Interviewer: The target is 5-formyltetrahydrofolate cyclo-ligase from Gammaproteobacteria: MKHQPSCVNQPIKPNQSIESNQPIEPAYLTRASLRRALRNKRRQLTPYQQQQASQLICRHLSQQAWFINASSLAIYMAADGEVDPIKLAVMAHNRGKEVYLPVLHPVHRNYLLFVRFTPQTPLEKNRFGILEPRLKGYGLKRHNHCTTQRLDLILMPLVGFDSQGGRLGMGGGFYDRTLALKPAEFNRPKLVGLAHECQKVEHLPLEAWDIPLAGIITPAKVYLA

The starting minibinder is: MIKKYKEFFKKIDASEEDQKELLEFLLLHLKILKGDTEYNIKEIIKKIKNDKNLSKKELKFDIKRLEFNIDLFKDVSEHIKDLKEML

Predicted structure:
Amino acid sequence: MKHQPSCVNQPIKPNQSIESNQPIEPAYLTRASLRRALRNKRRQLTPYQQQQASQLICRHLSQQAWFINASSLAIYMAADGEVDPIKLAVMAHNRGKEVYLPVLHPVHRNYLLFVRFTPQTPLEKNRFGILEPRLKGYGLKRHNHCTTQRLDLILMPLVGFDSQGGRLGMGGGFYDRTLALKPAEFNRPKLVGLAHECQKVEHLPLEAWDIPLAGIITPAKVYLA
Amino acid sequence: MIKKYKEFFKKIDASEEDQKELLEFLLLHLKILKGDTEYNIKEIIKKIKNDKNLSKKELKFDIKRLEFNIDLFKDVSEHIKDLKEML
């Protein structure tokens, strides 16, 4: 129940008349309200649009040197209208890359573990209804999990982004806590967001602890930070 | 955290071997994360002390980053202590 719409205390700018029927500019929205609006836009995409998005993003990513040269990567299981990276995972696996999925830490809230994902990986639903690799009998085995430093690339879901490289995550801080905010020169794994173009905003209010991304890929284009 | 780990292992009926493997993996992960937060703290402090062109806005941003890393370092250090006690 606790929802903090004011976790980002951005002042409302008095620009064009507020009395008009025009919507408030995205730069004036709280992070919580902006997150809600963008998730609603994403949920309106049709299955066909989601299919096309997945194909185009796979094509864009396959052309990037940092994907081509990566030996290990993490993806995610799509939920709530997120870009579905499963076709990308299949392509990566077929090219001999190790693919990992995030798993909720069983004890420490807001942390993730990374567990090997193959066609044979047993999956189960977590507390949020999202499929993840099973820990008992699989993910607990040493050869089926990976530290973040051994990943070359992490493909991350996001809720919003701007053209300047700003991003808005889910609000739980899972990736931020798991992946300590490193300077760019210690930027392994490479962090790339996957998003629909409708998740783009003009200006995104950022916080000092937001994890930096190397880029964002949409069906329309590759945005480099 | 020790009690929560024991409850988790009991819930999934984890073998002694599986318990040890997970705890050792988590300890390795936390030591890495601790080192990363230590590195970040040192670099942020160095930037604040040495960058003559640091604006007031940039300073506020860097102090918030420092606070986040210090809090994370403390959290991770406490977690490491618990895992070492269990092993």
């Amino acid at each position: 129940m606790k929802h903090q719409p004011s976790c980002v205390n951005q002042p409302i700018k008095p620009n064009q008349s507020i009395e008009s029927n025009q919507p408030i500019e995205p730069a004036y929205l709280t992070r919580a309200s902006l997150r809600r609006a963008l998730r609603n836009k994403r949920r309106q995409l049709t299955p066909y649009q989601q299919q096309q998005a997945s194909q185009l993003i796979c094509r864009h990513l396959s052309q990037q040197a940092w994907f081509i040269n990566a030996s290990s990567l993490a993806i995610y299981m799509a939920a709530d209208g997120e870009v579905d990276p499963i076709k990308l995972a299949v392509m990566a696996h077929n090219r001999g890359k190790e693919v990992y999925l995030p798993v909720l830490h069983p004890v420490h809230r807001n942390y993730l573990l990374f567990v090997r994902f193959t066609p044979q990986t047993p999956l189960e639903k977590n507390r949020f209804g999202i499929l993840e690799p099973r820990l008992k009998g699989y993910g607990l085995k040493r050869h089926n999990h990976c530290t973040t430093q051994r990943l070359d690339l992490i493909l991350m879901p996001l809720v919003g982004f701007d053209s300047q490289g700003g991003r808005l995550g889910m609000g739980g801080g899972f990736y931020d806590r798991t992946l300590a905010l490193k300077p760019a020169e210690f930027n392994r794994p490479k962090l790339v967001g996957l998003a629909h173009e409708c998740q783009k905003v003009e200006h995104l209010p950022l916080e000092a602890w937001d994890i930096p991304l190397a880029g964002i890929i949409t069906p329309a284009k590759v945005y480099l930070a | 955290m020790i009690k929560k780990y024991k409850e988790f292992f009991k819930k999934i009926d984890a073998s002694e071997e599986d318990q040890k493997e997970l705890l050792e993996f988590l300890l390795l992960h936390l030591k890495i994360l601790k080192g990363d937060t230590e590195y970040n703290i040192k670099e942020i402090i160095k930037k604040i002390k040495n960058d003559k062109n640091l604006s007031k806005k940039e300073l506020k941003f860097d102090i918030k980053r420092l606070e986040f890393n210090i809090d994370l370092f403390k959290d991770v250090s406490e977690h490491i202590k618990d895992l070492k006690e269990m092993l």

Designer: The structures here are modeled, and every effect on binding is a prediction drawn from them, not a measurement.

Interviewer: In the first trial, could the binder mutation F8W weaken the interaction?

Designer: Unlikely; predicted binding stays similar. In the binder's first helix, F8 rests on the target's loop residue P106. Tryptophan keeps that contact and reaches target L135, so a larger ring seems to fit without adding much. F8 stays.

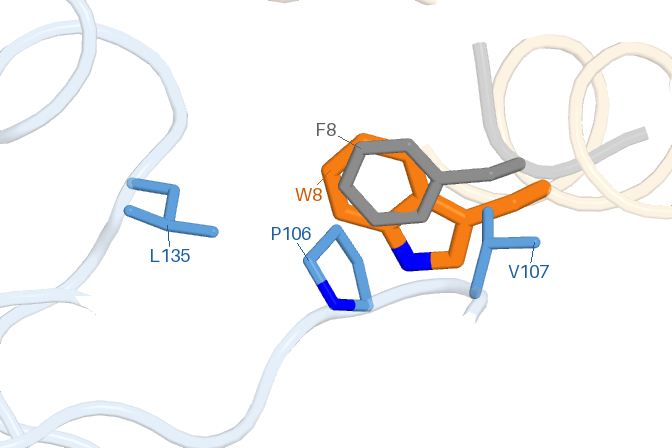
F8W near target P106, V107 and L135, with the old side chain gray, the new one orange and target residues blue. These views use one predicted model apiece and draw its polar contacts as dashes; the discussion ignores those that don't recur across predictions.

Interviewer: Is the D75L variant worse at binding than the parent sequence, the best design so far?

Designer: Yes, it's predicted to be far worse, with no reliable bound arrangement. D75, in the third helix, hydrogen-bonds to target H108 and Y111. Leucine can't, which probably leaves those polar groups without a partner.

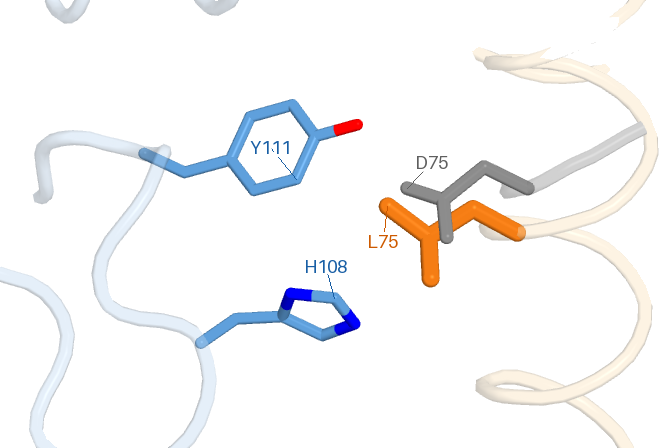
D75L beside target H108 and Y111.

Interviewer: Do I12S, N40D and D75E together weaken the interaction?

Designer: Yes, the prediction is much weaker, and the binder's placement becomes uncertain. In the parent sequence, I12's backbone hydrogen-bonds to target K136, N40 to the backbone of target L181, and D75 to target H108 and Y111. Aspartate lacks asparagine's hydrogen-bond donor, which may matter, but these mutations can't be judged separately.

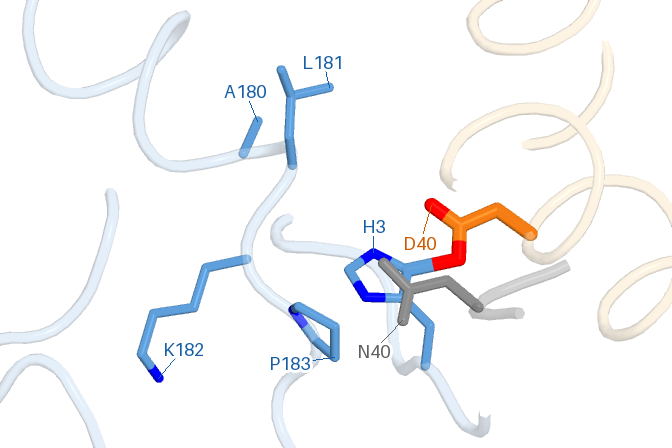
N40D near target A180, L181, K182 and P183.

Interviewer: Frankly, is D18R bad news for binding?

Designer: Yes, predicted binding suffers badly, and no convincing complex emerges. D18, in the second helix, lies against target L140 and forms a salt bridge with target K141. Arginine reverses the charge, presumably turning attraction into repulsion.

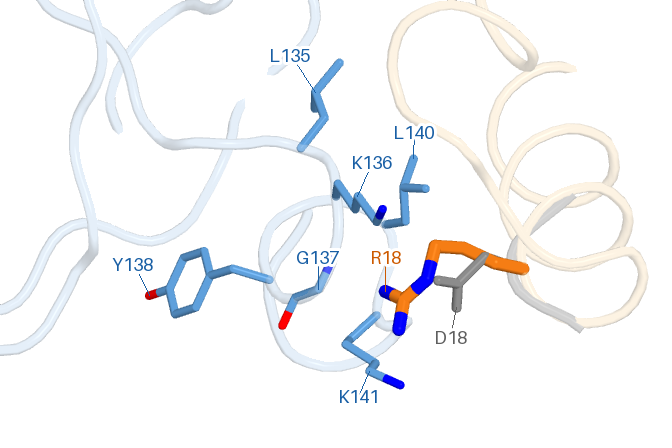
D18R, overlaid on the parent sequence's pose, near target K136, L140 and K141.

Interviewer: Is it correct to say that I32E outperforms the parent sequence?

Designer: Correct, by a wide predicted margin. I32, in the second helix, lies against target T147 and Q149. Glutamate keeps that packing and hydrogen-bonds to T147, while its backbone bonds to Q149. Elsewhere, binder H79 gains a hydrogen bond to target H108, and I12 loses its bond to target K136. This polar patch seems to prefer a polar partner. I32E joins the parent sequence.

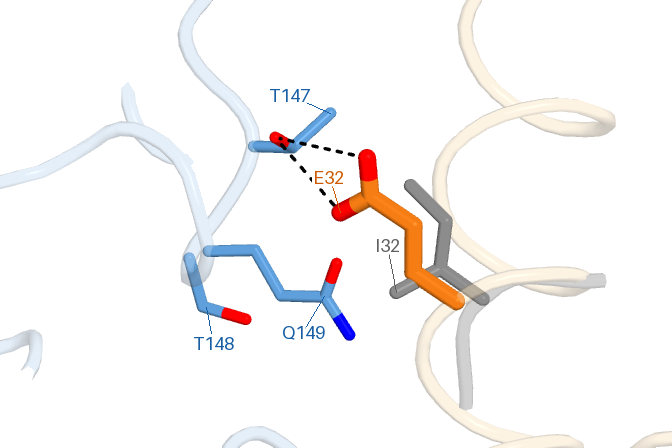
I32E beside target T147, T148 and Q149.

Interviewer: Could Y5H, N40D and D75E together weaken the interaction?

Designer: Yes, they likely weaken it greatly; the model finds no dependable placement. Y5, in the first helix, covers target H105 and V107, and histidine offers a smaller, more polar ring. Also at stake are N40's bond to target L181 and D75's network, which now includes a salt bridge to target R177. N40D and D75E have only appeared together, so blame remains unassigned.

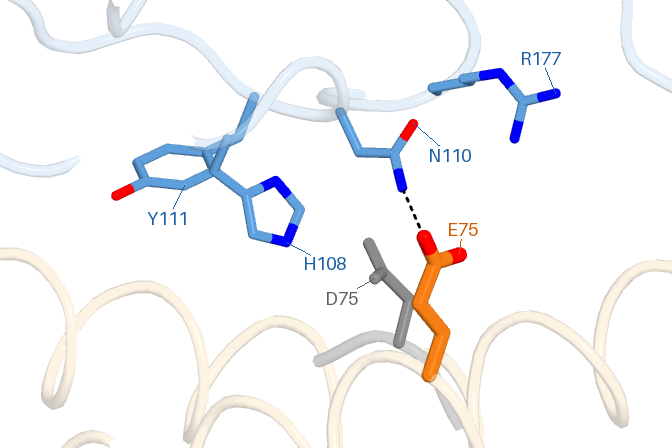
D75E near target H108, Y111 and R177.

Interviewer: Is the variant with A14V, H29E and F68Y worse at binding than the parent sequence?

Designer: Yes, far worse in the prediction. Binder V14, in a loop, presses on target L140, which alanine only grazed, while binder I12 and D18 lose hold of it. E29 settles against target T147. Y68, in the third helix, keeps phenylalanine's contact with target W209 and trades packing on D176 and R177 for a hydrogen bond to D176's backbone. Crowding around L140 is a possible cause, but nothing isolates it.

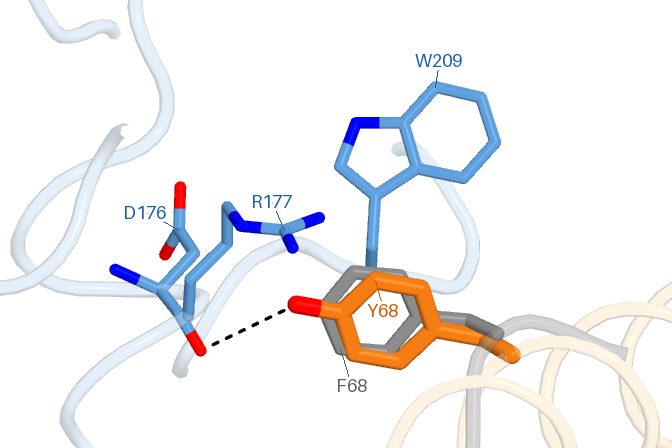
F68Y beside target D176, R177 and W209.

Interviewer: Do A14G, E24W and F68A weaken the interaction?

Designer: Yes, sharply in the model, leaving no trustworthy pose. Tryptophan can't keep E24's salt bridge to target R142, alanine removes the ring lying on target D176, R177 and W209, and glycine may loosen the binder's loop. Any could contribute.

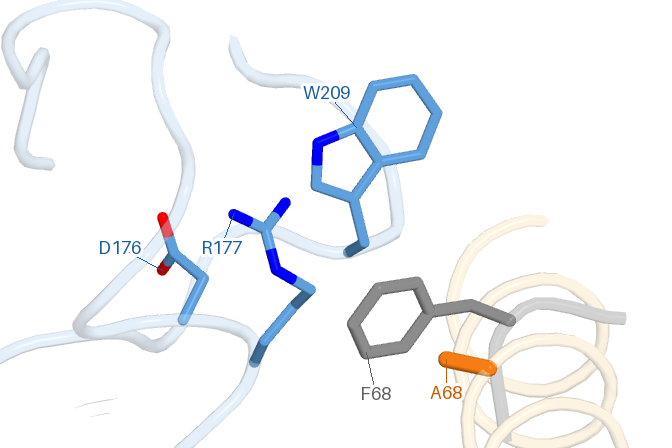
F68A near target D176, R177 and W209.

Interviewer: Put bluntly, are E21V, R65K and D75E bad news for binding?

Designer: Yes, predicted binding suffers. V21, in the second helix, touches target R142 but loses glutamate's hydrogen bond to its backbone. K65 rests on target A208 as arginine did. The longer E75 keeps its links to target H108 and R177 but loses the bond to Y111. Those missing bonds may explain the decline. Since D75E permits a defined complex here, suspicion grows around N40D in the earlier combinations, without proof.

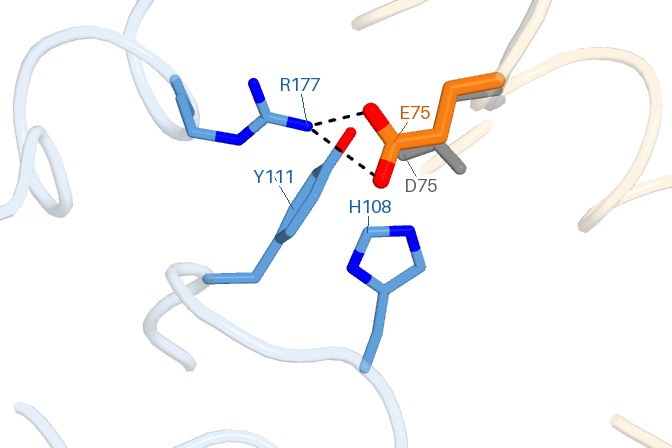
D75E beside target H108, Y111 and R177.

Interviewer: Is it correct to say that Y5L outperforms the parent sequence?

Designer: Incorrect; it's predicted to underperform badly. Leucine still touches target V107 but loses H105, and binder M1 also leaves V107. Tyrosine's broad ring probably spans this target loop in a way that leucine cannot.

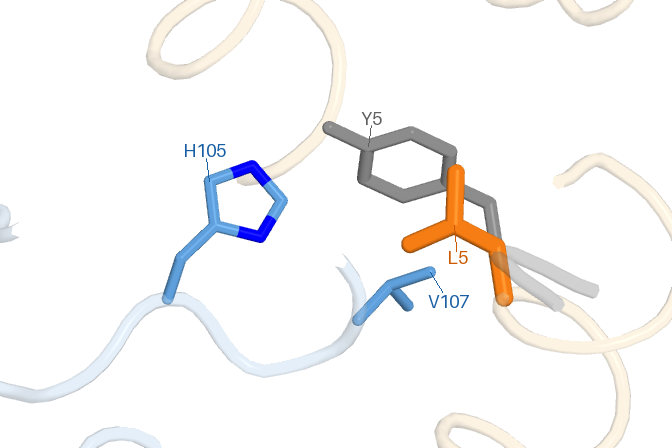
Y5L beside target H105 and V107.

Interviewer: Could L28E weaken the interaction?

Designer: Unlikely; it should stay similar. In the second helix, glutamate keeps leucine's contact with target T147 and adds a salt bridge to target R142. Binder E24 already pairs with that arginine, so another acid may add little. L28 stays.

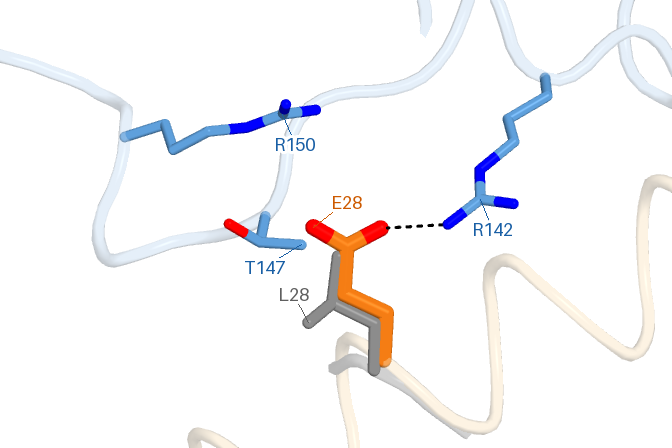
L28E near target R142, T147 and R150.

Interviewer: Is the N40L variant worse at binding than the parent sequence?

Designer: Yes, it's predicted to be worse. Leucine, in the second helix, packs against target A180 and P183 but gives up asparagine's hydrogen bond to the L181 backbone. Binder F8, I12 and F25 lose some packing too. Hydrophobic contact apparently doesn't replace a polar amide here.

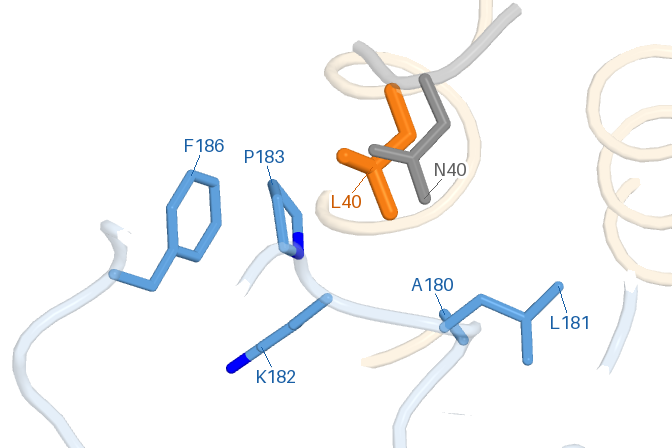
N40L near target A180, L181 and P183.

Interviewer: Does D36N weaken the interaction?

Designer: No, the predicted interaction tightens, so D36N enters the parent sequence. D36, in the second helix, has a hydrogen bond to target Q149 and a salt bridge to target K182. Asparagine loses both and only brushes that region, and binder E32's backbone bond to Q149 goes too. The contacts don't explain this gain.

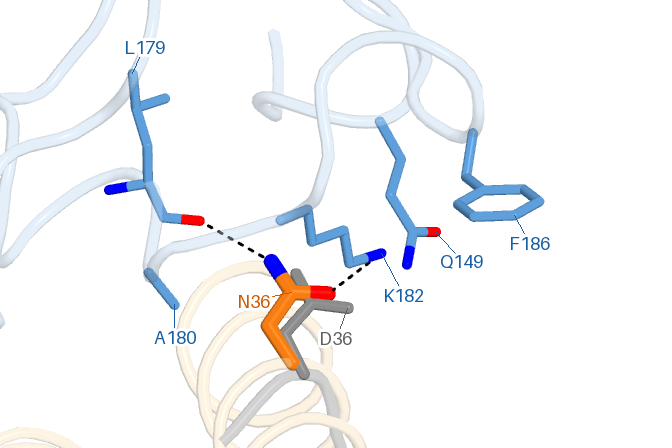
D36N near target Q149, A180 and K182.

Interviewer: Honestly, is K57E bad news for binding?

Designer: No, the prediction is neutral. Neither lysine nor glutamate at this third-helix position keeps contact with the target, which probably explains why reversing the charge matters so little. K57 stays.

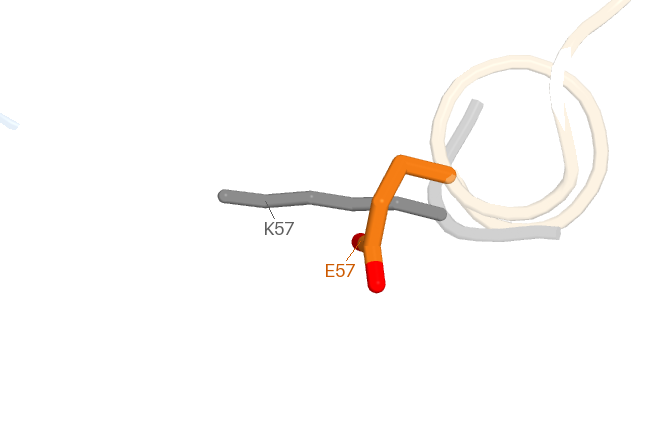
K57E, with no target residue close enough to be drawn.

Interviewer: Is it correct to say that H79R outperforms the parent sequence?

Designer: Incorrect; it falls far behind in the prediction. H79, in the third helix, packs against target H108 and hydrogen-bonds to it. Arginine keeps the contact but loses the bond. The compact histidine ring likely offers a geometry that a long, flexible, charged side chain misses.

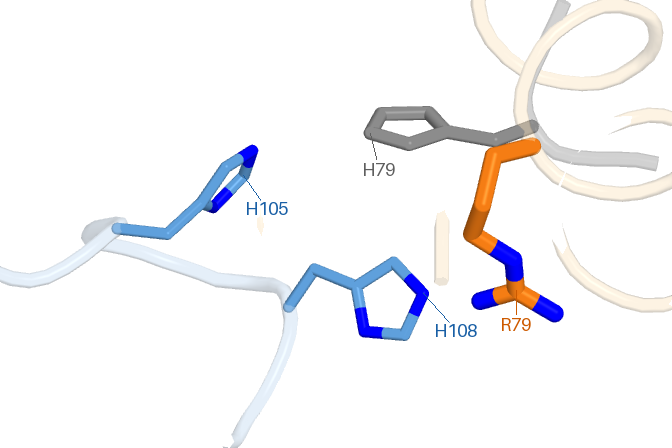
H79R beside target H105 and H108.

Interviewer: Could I12V, H29D and F68Y together weaken the interaction?

Designer: Unlikely; they should strengthen it, and all three are carried forward. V12, in the first helix, keeps isoleucine's contacts with target K136 and L140. D29, in the second, touches target T147 as histidine did. Y68 keeps only target W209. Meanwhile binder F8 gains target L140, as binder L22 leaves it and L26 leaves target H105. Repacking may help, but this trial can't divide the credit. F68Y also appeared in a much poorer combination, so its own effect is unclear.

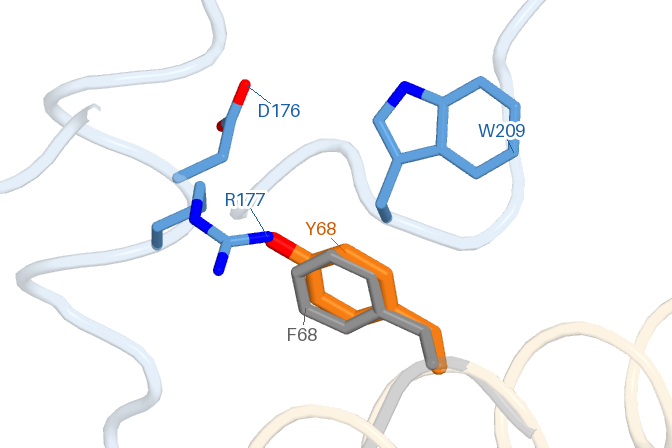
F68Y near target D176, R177 and W209.

Interviewer: Is the F8Q variant worse at binding than the parent sequence?

Designer: Yes, predicted binding is far worse. F8 now lies against target P106, L135 and L140, whereas glutamine touches only V107. Binder M1, K4 and Y5 lose contacts too, despite a new salt bridge from binder D13 to target K136. Since tryptophan was tolerated earlier, this nonpolar patch seems to need a large hydrophobic ring.

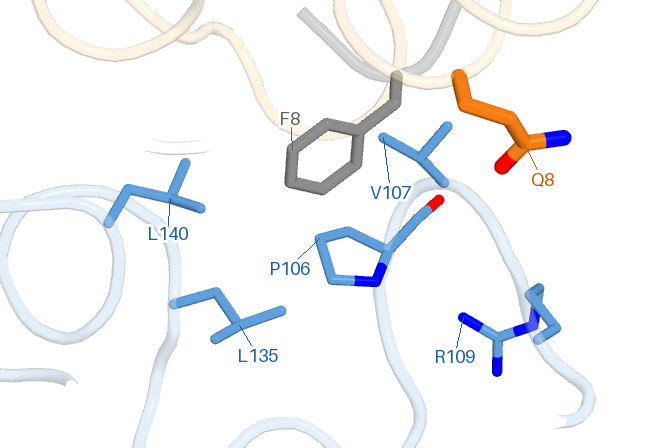
F8Q near target P106, V107, L135 and L140.

Interviewer: Does V12I weaken the interaction?

Designer: Yes, the modeled interaction weakens, so valine stays. Both residues touch target K136 and L140. With isoleucine back, binder L22 regains target L140 and L26 regains H105, but F8 loses L140 and L22 loses target H145. This reversal shows that valine contributes in this background, perhaps by leaving room for F8.

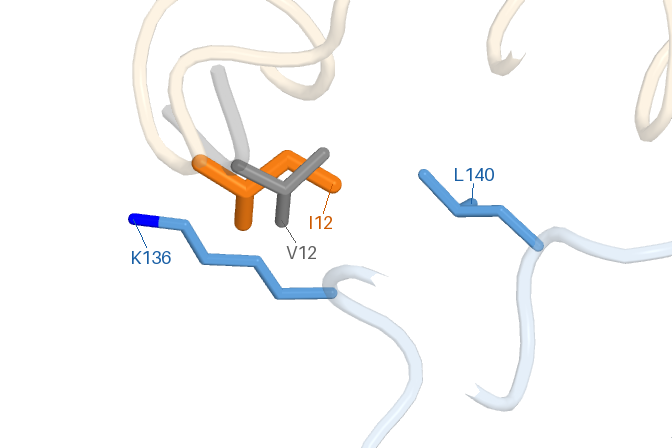
V12I beside target K136 and L140.

Interviewer: Which design comes out best overall?

Designer: The one carrying I12V, H29D, I32E, D36N and F68Y, predicted to bind far better than the start, with a confidently modeled interface: MIKKYKEFFKKVDASEEDQKELLEFLLLDLKELKGNTEYNIKEIIKKIKNDKNLSKKELKFDIKRLEYNIDLFKDVSEHIKDLKEML

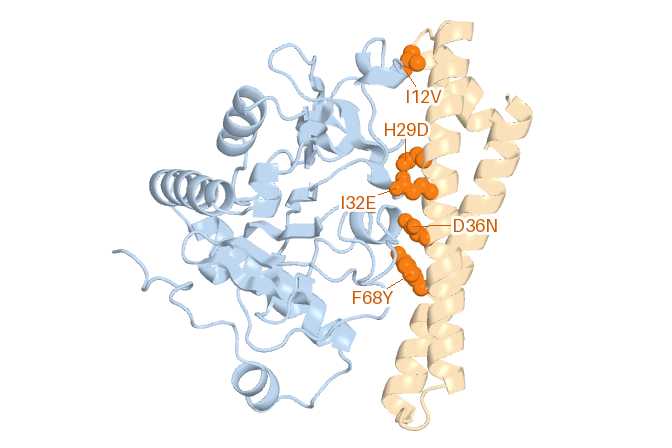
The final complex, with the target pale blue, the binder pale orange and side chains that differ from the start as orange spheres.

Interviewer: What does this target want from a binder?

Designer: The predictions favor aromatic rings on the first helix: Y5 against target H105 and V107, and F8 against target P106, L135 and L140, with the small V12 alongside.

On the second helix, they favor an acid at binder position 18 facing target K141, glutamate at 32 near target T147 and Q149, and neutral asparagines at 36 and 40. E32's hydrogen bonds and N40's contact don't persist in the final model, so those preferences are firmer than their explanations. Binder E24 pairs with target R142, and F25 covers target H145 through T147, though neither is tested alone.

On the third helix, they favor D75 bonding to target H108, Y111 and R177, and H79 bonding to H108. An aromatic ring at binder position 68 meets target W209, with less direct evidence for its importance.

The predictions argue against giving up the rings at binder positions 5 and 8, putting leucine at 40 or 75, and placing arginine at 18 or 79. An added contact or salt bridge doesn't by itself mean better predicted binding.